The target is the Rieske domain-containing protein from Daejeonella, and the sequence shown may be one domain of it.

Target sequence: MRVYLVYIFILSTLISCSKDNLDRIPDVYVSYKITLQEFNIRSQNGLLVVNNQANTGVAGLIIYRRADGAYVAYDRCSSVDPQKRCAIVPDDPNLTATDPCSGAKFSLFDGSPVKAPAQRALKEYKVIITNFDLMVVN

Starting binder, a 74-residue minibinder: SDESEEEMRERIAKTVRKFQIIVSKYRRILRVIAAGEDPGGDELDKTLRQRSPDEMRLQIARHKIFMKILKEQL

Structure prediction before any mutation:
């Protein structure tokens, strides 16, 4: 009797864990560096899109200077069906970004969902500012 | 990653307060500059003044729209 209950319990937990991982933006190595001067030249209204390349997350990066002066960085991978790796696109004005596959929208201020079907935030990476450089790392 | 409803409400409220402060500071800066005076202020005021008056008016409108969007999440 007890052996069957433990076996059933173990099977239930394994199935649940697998499904949750598929619905999440995967953890990958992130290491991106740009000078503050180059960021200022290349960004538009404090927003820089980094197309997917080595060490830039799952689908590339958005690096955003908020109106309050703080820098934030997000994986461009939409949180809606992350297996598609659909890259979000900044909106005009640069307050939100849209997942073109689903129509979901996200706040650039903190990565949070702001329009259906978005339900989870974007994956955020740490931004380190030195005197001369901006680094996005995890 | 899964945020509780209470955590979501606190996050939205905190963001709305920050946006209200930004809008209020832009309005004061514009008013003081229109009067021909130096607005002065703290480090946030210095950051906000880096924008032109036309950009400040645009930012006011954008932040007001965004506060409406955030409140609709409640």
């Amino acid at each position: 009797m007890r052996v069957y209950l433990v076996y059933i319990f173990i099977l239930s937990t394994l199935i649940s864990c697998s499904k949750d991982n598929l619905d999440r933006i995967p953890d990958v190595y992130v290491s991106y560096k740009i000078t503050l001067q180059e960021f200022n030249i290349r960004s538009q209204n404090g927003l820089l899109v980094v197309n997917n390349q080595a060490n830039t997350g799952v689908a590339g990066l958005i690096i955003y200077r908020r109106a309050d002066g703080a820098y934030v960085a997000y994986d461009r991978c939409s949180s809606v069906d992350p297996q598609k790796r659909c890259a979000i696109v900044p909106d005009d004005p640069n307050l939100t970004a849209t997942d073109p596959c689903s129509g979901a929208k996200f706040s650039l201020f903190d990565g949070s969902p702001v329009k259906a079907p978005a339900q989870r935030a974007l994956k955020e990476y740490k931004v380190i500012i030195t005197n001369f450089d901006l680094m996005v790392v995890n | 990653s899964d945020e509780s409803e209470e955590e979501m409400r606190e996050r939205i409220a905190k963001t709305v307060r920050k946006f209200q402060i930004i809008v209020s500071k832009y309005r004061r800066i514009l008013r003081v500059i229109a009067a021909g005076e130096d607005p002065g202020g703290d480090e946030l005021d210095k950051t906000l003044r880096q924008r032109s008056p036309d950009e400040m008016r645009l930012q006011i409108a954008r932040h007001k729209i965004f506060m409406k969007i955030l409140k609709e999440q409640l």

Every structure and binding effect described here was computed, and however plausible, none has been measured.

The first variant carried a single swap, R51K, in the loop between the binder's second and third helices. Arg51 only grazed the target's Ala67. The swap was predicted to weaken binding, so the starting design remained the template. Lys51 had no reliably modelled position at the interface. Lysine keeps the positive charge but has fewer hydrogen-bonding groups, which may be part of the reason.

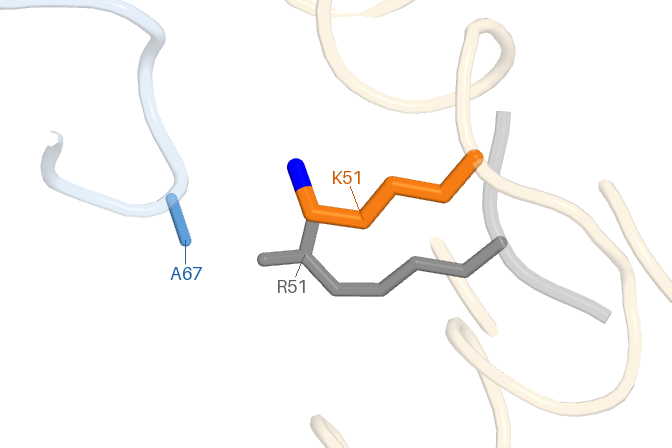
Close-up of R51K near the target's Ala67, with the old side chain in gray, the new one in orange and the target in blue. The close-ups each come from a single predicted structure, whose polar contacts are dashed; only those that persist from model to model count as bonds in the text.

The next variant combined D2E, L44I and F66W. In the template, Asp2 near the N-terminus formed salt bridges with the target's Arg24 and Arg120, Leu44 on helix 2 lay against Asp68, and Phe66 on helix 3 lay against Leu95, Thr96 and Ser107. Together the swaps underperformed in silico, and the template was kept. None of the three new side chains was placed dependably, and the combination doesn't show which one did the harm.

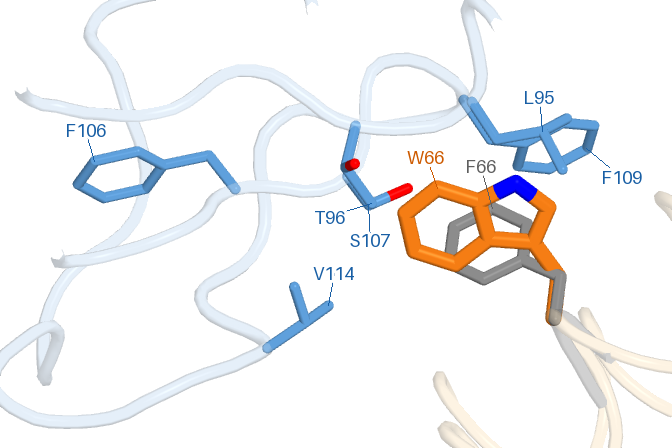
Close-up of F66W, with the variant laid onto the earlier design's pose, near the target's Leu95, Thr96, Phe106, Ser107, Phe109 and Val114.

Another triple variant brought together F19Y, I22L and F66L. Phe19 on helix 1 lay against the target's Phe109, Ile22 one turn further along brushed Ala67, and Phe66 covered Leu95, Thr96 and Ser107. This set was predicted to weaken binding, leaving the template unchanged. Again the new side chains had no trustworthy placement, so the loss could not be assigned to any one of them.

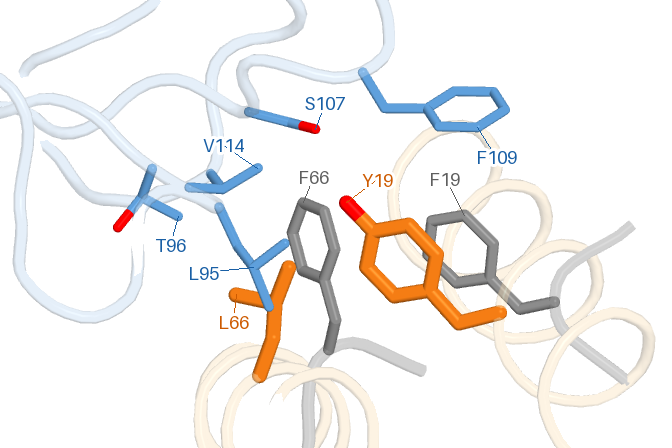
Close-up of F66L and F19Y near the target's Leu95, Thr96, Ser107, Phe109 and Val114.

F66L was then tried alone, replacing the same phenylalanine against Leu95, Thr96 and Ser107. It was predicted to strengthen binding by a large margin and became the new template. Leu66 kept only the contact with Leu95. Elsewhere, the binder's Met8 met Pro113, Ile12 met Ser112, and Arg11 gained a hydrogen bond to the backbone of Asp110, while Asp2 lost Arg120 and Gln73 lost Val114. A smaller greasy side chain probably let the helices settle better. The result also suggests that the previous loss came from F19Y, I22L or the pair.

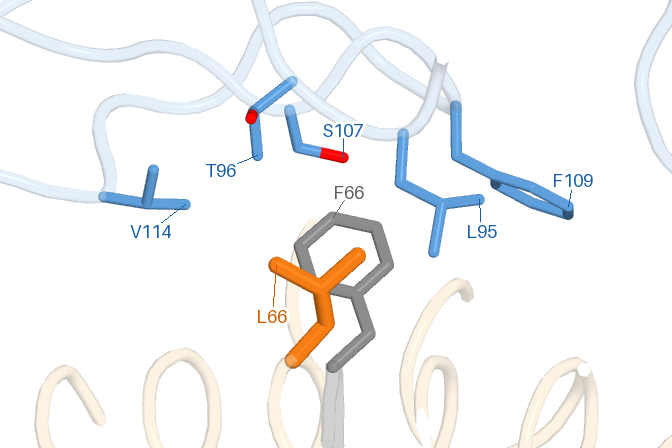
Close-up of F66L near the target's Leu95, Thr96, Ser107, Phe109 and Val114.

Q59V changed a helix 3 residue that made slight contact with the target's Leu95. The swap was predicted to be severely damaging, and the template stood. Val59 brushed Ala67 instead, and the binder's Lys18 lost its salt bridge with Asp68. Such small local changes don't fully explain so large a drop.

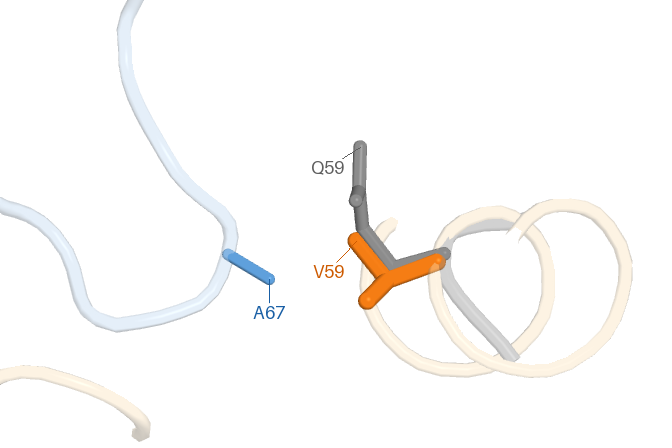
Close-up of Q59V, with the old binder laid onto the new pose, near the target's Ala67.

In R11E, the swap reversed a charge on helix 1. Arg11 paired with the target's Asp110 through a salt bridge and a hydrogen bond to its backbone, and also hydrogen-bonded to Ser112. The variant was predicted to bind far more weakly, and the template was retained. Glu11 had no dependable modelled position. Its negative charge would probably be repelled by Asp110, where arginine had been attracted.

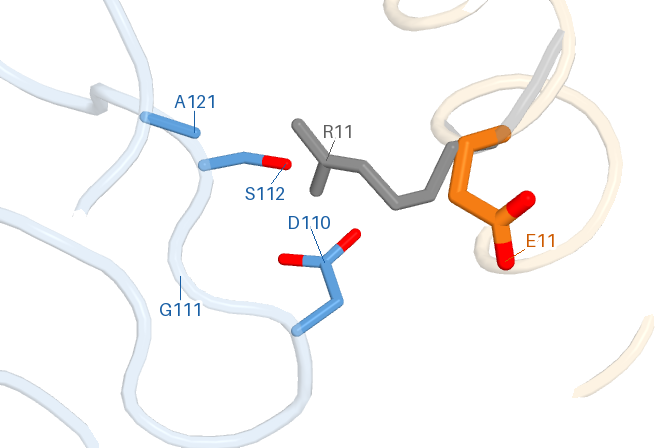
Close-up of R11E, with the variant laid onto the earlier design's pose, near the target's Asp110, Gly111, Ser112 and Ala121.

L44N replaced the helix 2 leucine that lay against the target's Asp68. It underperformed heavily in silico, so the template did not change. Asn44 held no lasting contact with the target, and Lys18 lost its salt bridge with Asp68, although Ile22 moved against that same aspartate. Asparagine is smaller and more polar, so it likely gave up nonpolar contact that leucine had supplied.

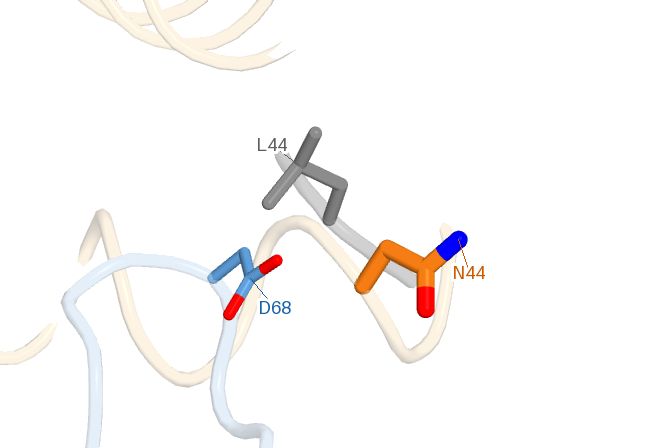
Close-up of L44N near the target's Asp68.

F19L acted on helix 1, where Phe19 lay against the target's Phe109. The variant strongly outperformed the template in silico and replaced it. Leu19 still covered Phe109, and Gln73 now rested on Val114, although Gln73's hydrogen bond to the backbone of Pro113 and Lys18's salt bridge with Asp68 were both lost. The smaller leucine may simply have fitted better against Phe109 than a second aromatic ring.

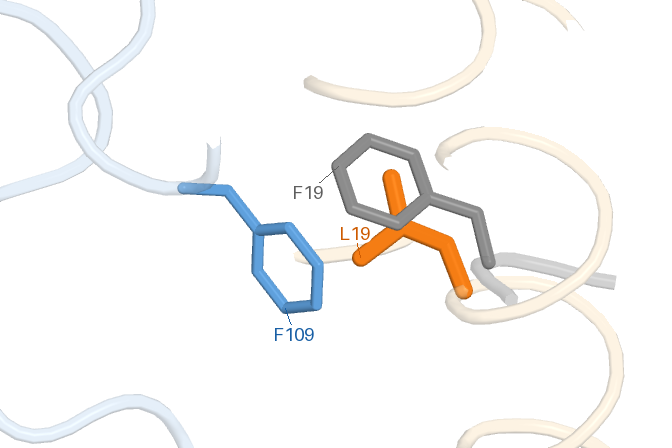
Close-up of F19L near the target's Phe109.

L58D introduced a negative charge on helix 3 at a residue with no lasting target contact. The swap was predicted to be tolerated, with binding about level, and the template was not replaced. Asp58 also stayed clear of the target, while Leu66 moved against Leu95. With position 58 away from the interface, a neutral result is unsurprising.

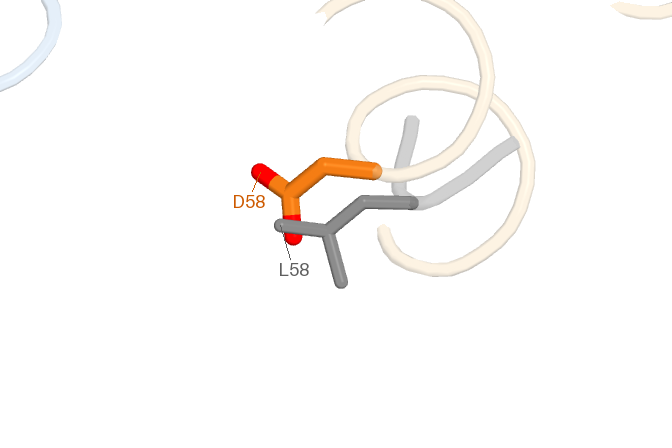
Close-up of L58D, with no target residue close enough to be drawn.

I22T altered the helix 1 isoleucine, which in this template lay against the target's Phe109. It was predicted to weaken binding greatly, so the template was kept. Thr22 made no stable contact. Leu66 shifted onto Phe109, but Arg62 left Pro93. Threonine's smaller, more polar side chain was probably a poor substitute beside an aromatic residue.

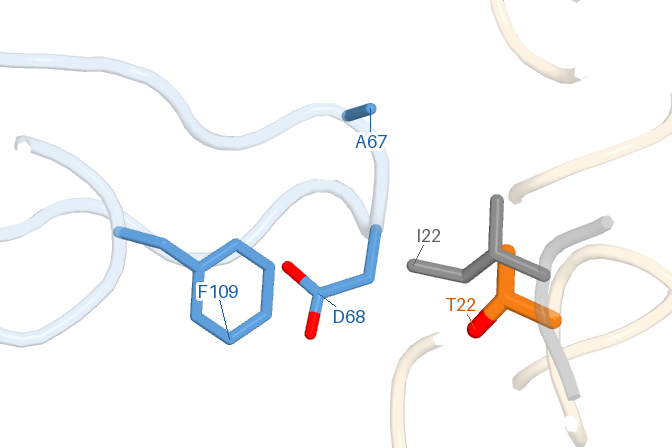
Close-up of I22T near the target's Ala67, Asp68 and Phe109.

I33R placed a charged side chain further along helix 1, where Ile33 had no steady contact with the target. The variant was predicted to bind less well, and the template carried on. Arg33 did not reach the target either. Ile22 met Asp68, Tyr26 hydrogen-bonded to the backbone of Ala67, and His63 replaced Arg51 against Ala67. These contacts, mostly gains, do not explain the loss.

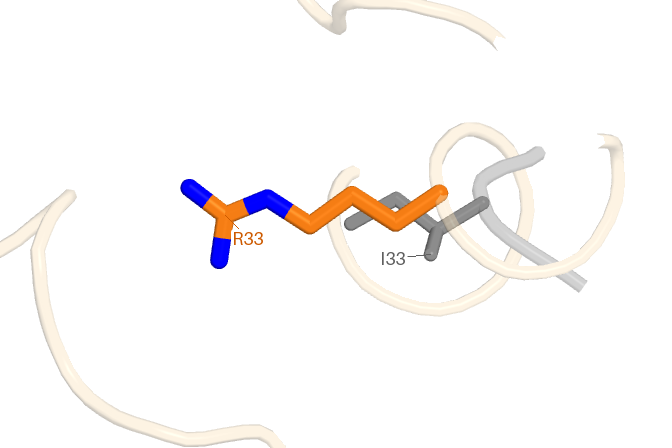
Close-up of I33R, with no target residue close enough to be drawn.

L66Y returned an aromatic ring to position 66 on helix 3, where Leu66 lightly touched the target's Leu95, Ser107 and Phe109. The swap was predicted to be highly damaging, and the template held. Tyr66 could not be placed with any certainty. Its greater bulk is a likely cause, in line with the advantage of leucine over phenylalanine here.

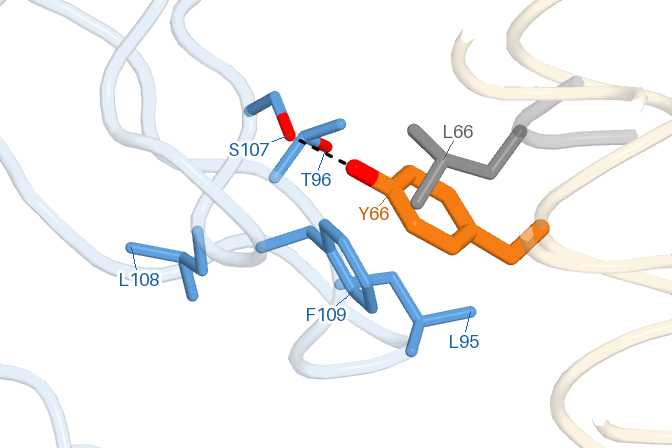
Close-up of L66Y near the target's Leu95, Thr96, Ser107, Leu108 and Phe109.

H63S shortened a helix 3 side chain that skimmed the target's Ala67. Binding was predicted to be essentially unchanged, so the swap was not carried forward. Ser63 touched Ala67 just as lightly. Met8 gained Ser112 and Arg120, whereas Arg11 rested on Asp110 without its former salt bridge there or its hydrogen bond to Ser112. So slight a contact probably asks little of the side chain.

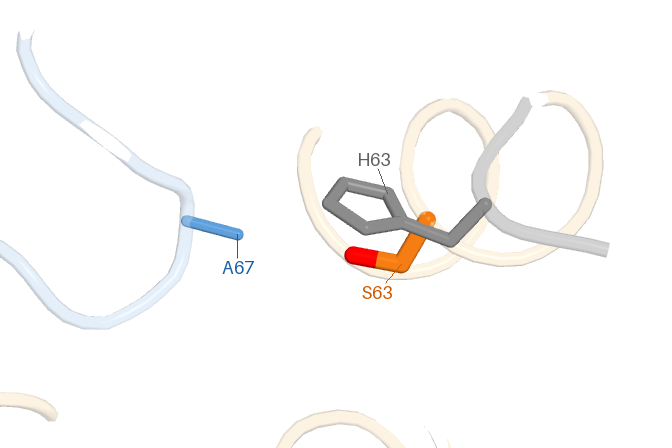
Close-up of H63S near the target's Ala67.

I22L, L66Y and I69H were then combined. Ile22 lay against the target's Phe109, Leu66 grazed Leu95, Ser107 and Phe109, and Ile69 on helix 3 covered Val114. The variant fell far behind the template in silico and was dropped. None of the new side chains had a credible placement. L66Y had been highly damaging alone and may account for much of the loss, so the effects of I22L and I69H remain unknown.

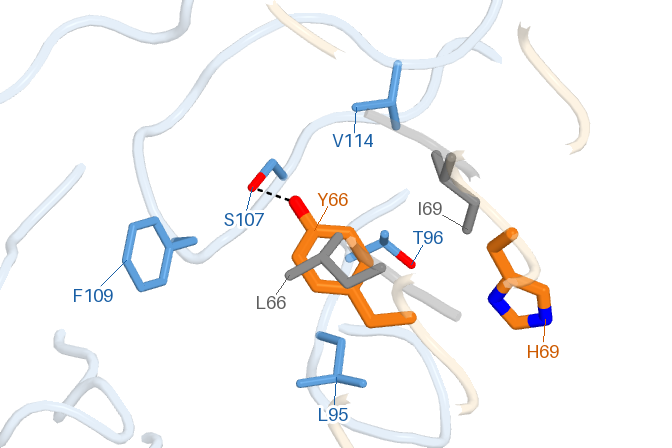
Close-up of L66Y and I69H near the target's Leu95, Thr96, Ser107, Phe109 and Val114.

R62V removed a charge from helix 3, where Arg62 lay against the target's Pro93 and Leu95. The swap was predicted to be tolerated, with no real gain, and the template stayed in place. Val62 kept both contacts, and Leu66 moved onto Leu95. A nonpolar side chain evidently can serve these nonpolar neighbors in the model.

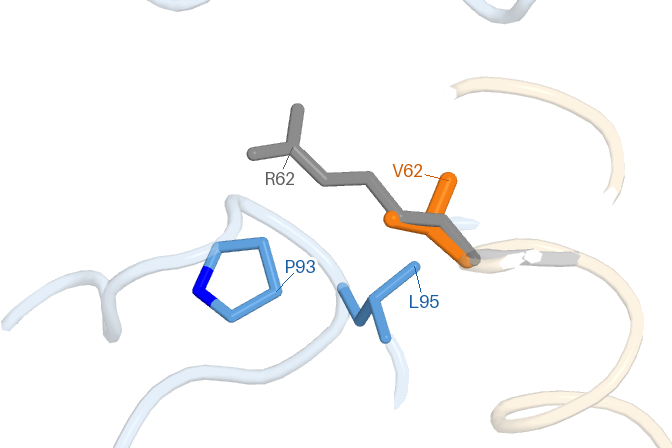
Close-up of R62V near the target's Pro93 and Leu95.

The next variant joined I12E, L19F and L44N. On helix 1, Ile12 lay against the target's Ser112 and Leu19 against Phe109; on helix 2, Leu44 lay against Asp68. The set was predicted to weaken binding severely, and the template survived. No new side chain was positioned reliably. L44N had been very damaging alone, and L19F undid a favorable swap, so I12E cannot be judged separately.

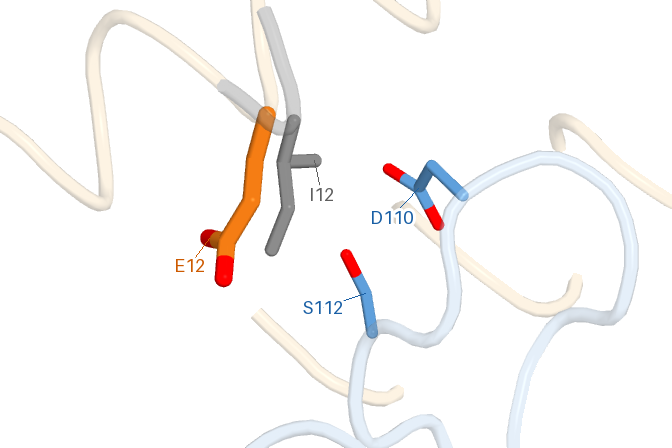
Close-up of I12E, with the variant laid onto the earlier design's pose, near the target's Asp110 and Ser112.

R49Q, H63S and K71E came together in another variant. Arg49 on helix 2 and Lys71 on helix 3 had no steady target contact, while His63 skimmed Ala67. The trio was predicted to be advantageous, by a clear but not large margin, and became the template. Gln49 and Glu71 also stayed off the target, and Ser63 still grazed Ala67. Met8 gained Ser112 and Ala121, while Arg11 kept to Asp110 without the salt bridge. H63S had been neutral alone, so the gain probably needed R49Q, K71E or the combination; the contacts do not say why.

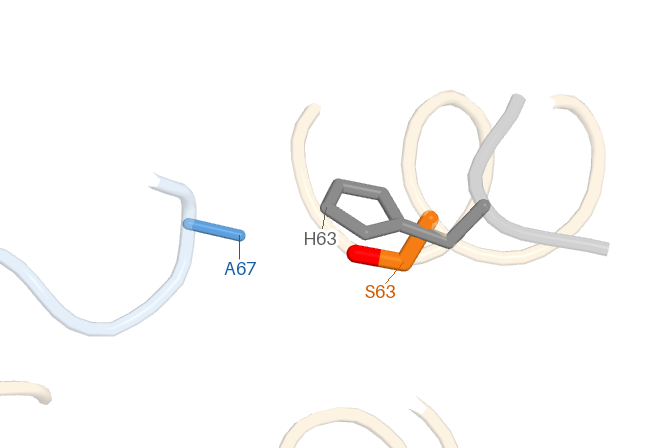
Close-up of H63S near the target's Ala67.

R11L removed the helix 1 arginine that lay against the target's Asp110 and hydrogen-bonded to its backbone. The variant underperformed in silico, and the template was unchanged. Leu11 had no lasting target contact, and the whole binder adopted a different pose. Leucine's side chain cannot hydrogen-bond, which probably contributed, though the shifted pose makes a close comparison difficult.

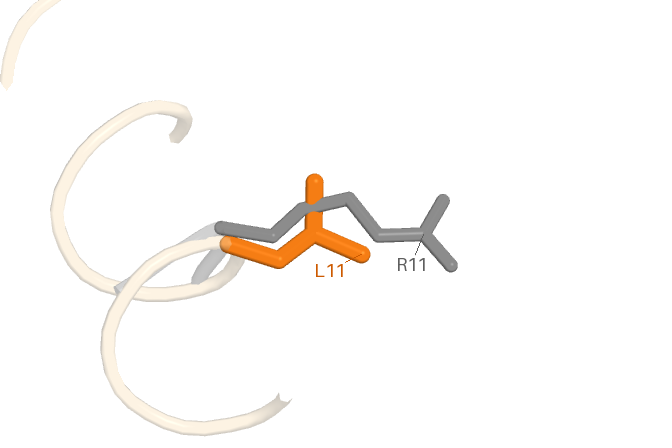
Close-up of R11L, with the old binder laid onto the new pose and no target residue close enough to be drawn.

L48E put a negative charge on helix 2, where Leu48 lay against the target's Asp68. It was predicted to weaken binding, and the template was kept. Glu48 still touched Asp68, but Asp2 lost its salt bridge with Arg24 and Met8 left Ser112 and Pro113. Repulsion between two acidic side chains is a likely contributor.

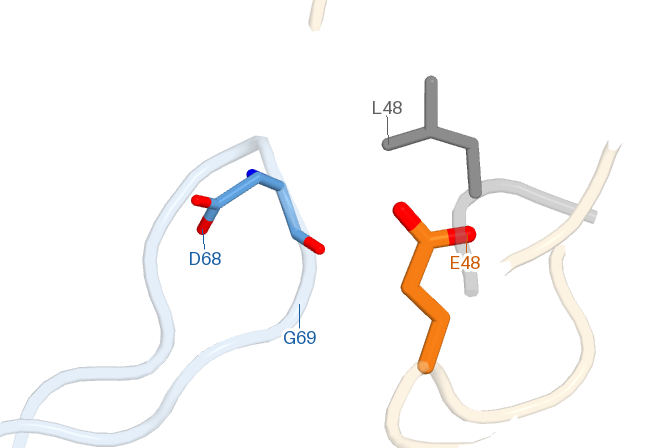
Close-up of L48E, with the old binder laid onto the new pose, near the target's Asp68 and Gly69.

The overall best was therefore the variant that added R49Q, H63S and K71E to F66L and F19L. It was predicted to bind far more strongly than the starting design.

Final binder: SDESEEEMRERIAKTVRKLQIIVSKYRRILRVIAAGEDPGGDELDKTLQQRSPDEMRLQIARSKILMKILEEQL

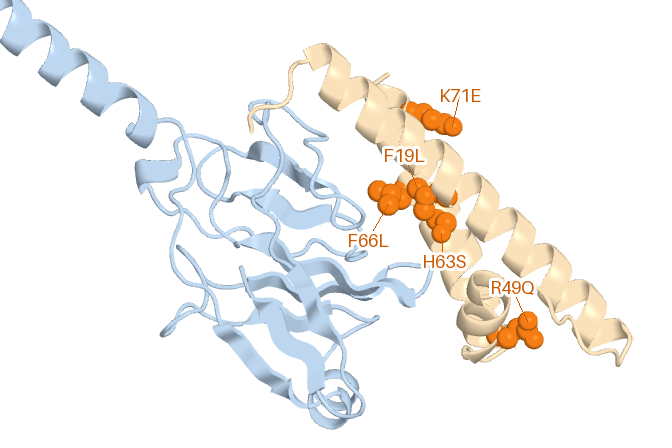
The whole final complex, with the target in pale blue, the binder in pale orange and the side chains that differ from the start as orange spheres.

The predictions favor a binder that meets this target with compact, nonpolar side chains around Phe109 and Leu95. Leucine was preferred to phenylalanine at both 19 and 66, and tyrosine at 66 was strongly disfavored. Isoleucine suited position 22, where it reached Ala67, Asp68 and Phe109 in the final model; threonine did not. Ile69 covered Val114 and Ile12 covered Ser112, but neither was tested alone.

Position 11 favored arginine, which hydrogen-bonded to the backbone of Asp110; both glutamate and leucine were worse. Near Asp68, leucine was favored at 44 and 48, over asparagine and glutamate respectively. Acidic side chains are therefore best avoided beside Asp68 and Asp110. Asp2, by contrast, faced the basic Arg24, where a negative charge makes sense, though its only swap came in a combination.

Arginine was preferred to lysine at 51, where it hydrogen-bonded to the backbones of Arg66 and Ala67 in the final model. Glutamine was strongly preferred to valine at 59, for reasons the contacts leave open. Positions 58, 62 and 63 were more forgiving. Residues off the interface still deserve care: I33R was predicted to hurt, while a set including R49Q and K71E was predicted to help, without showing which swap mattered.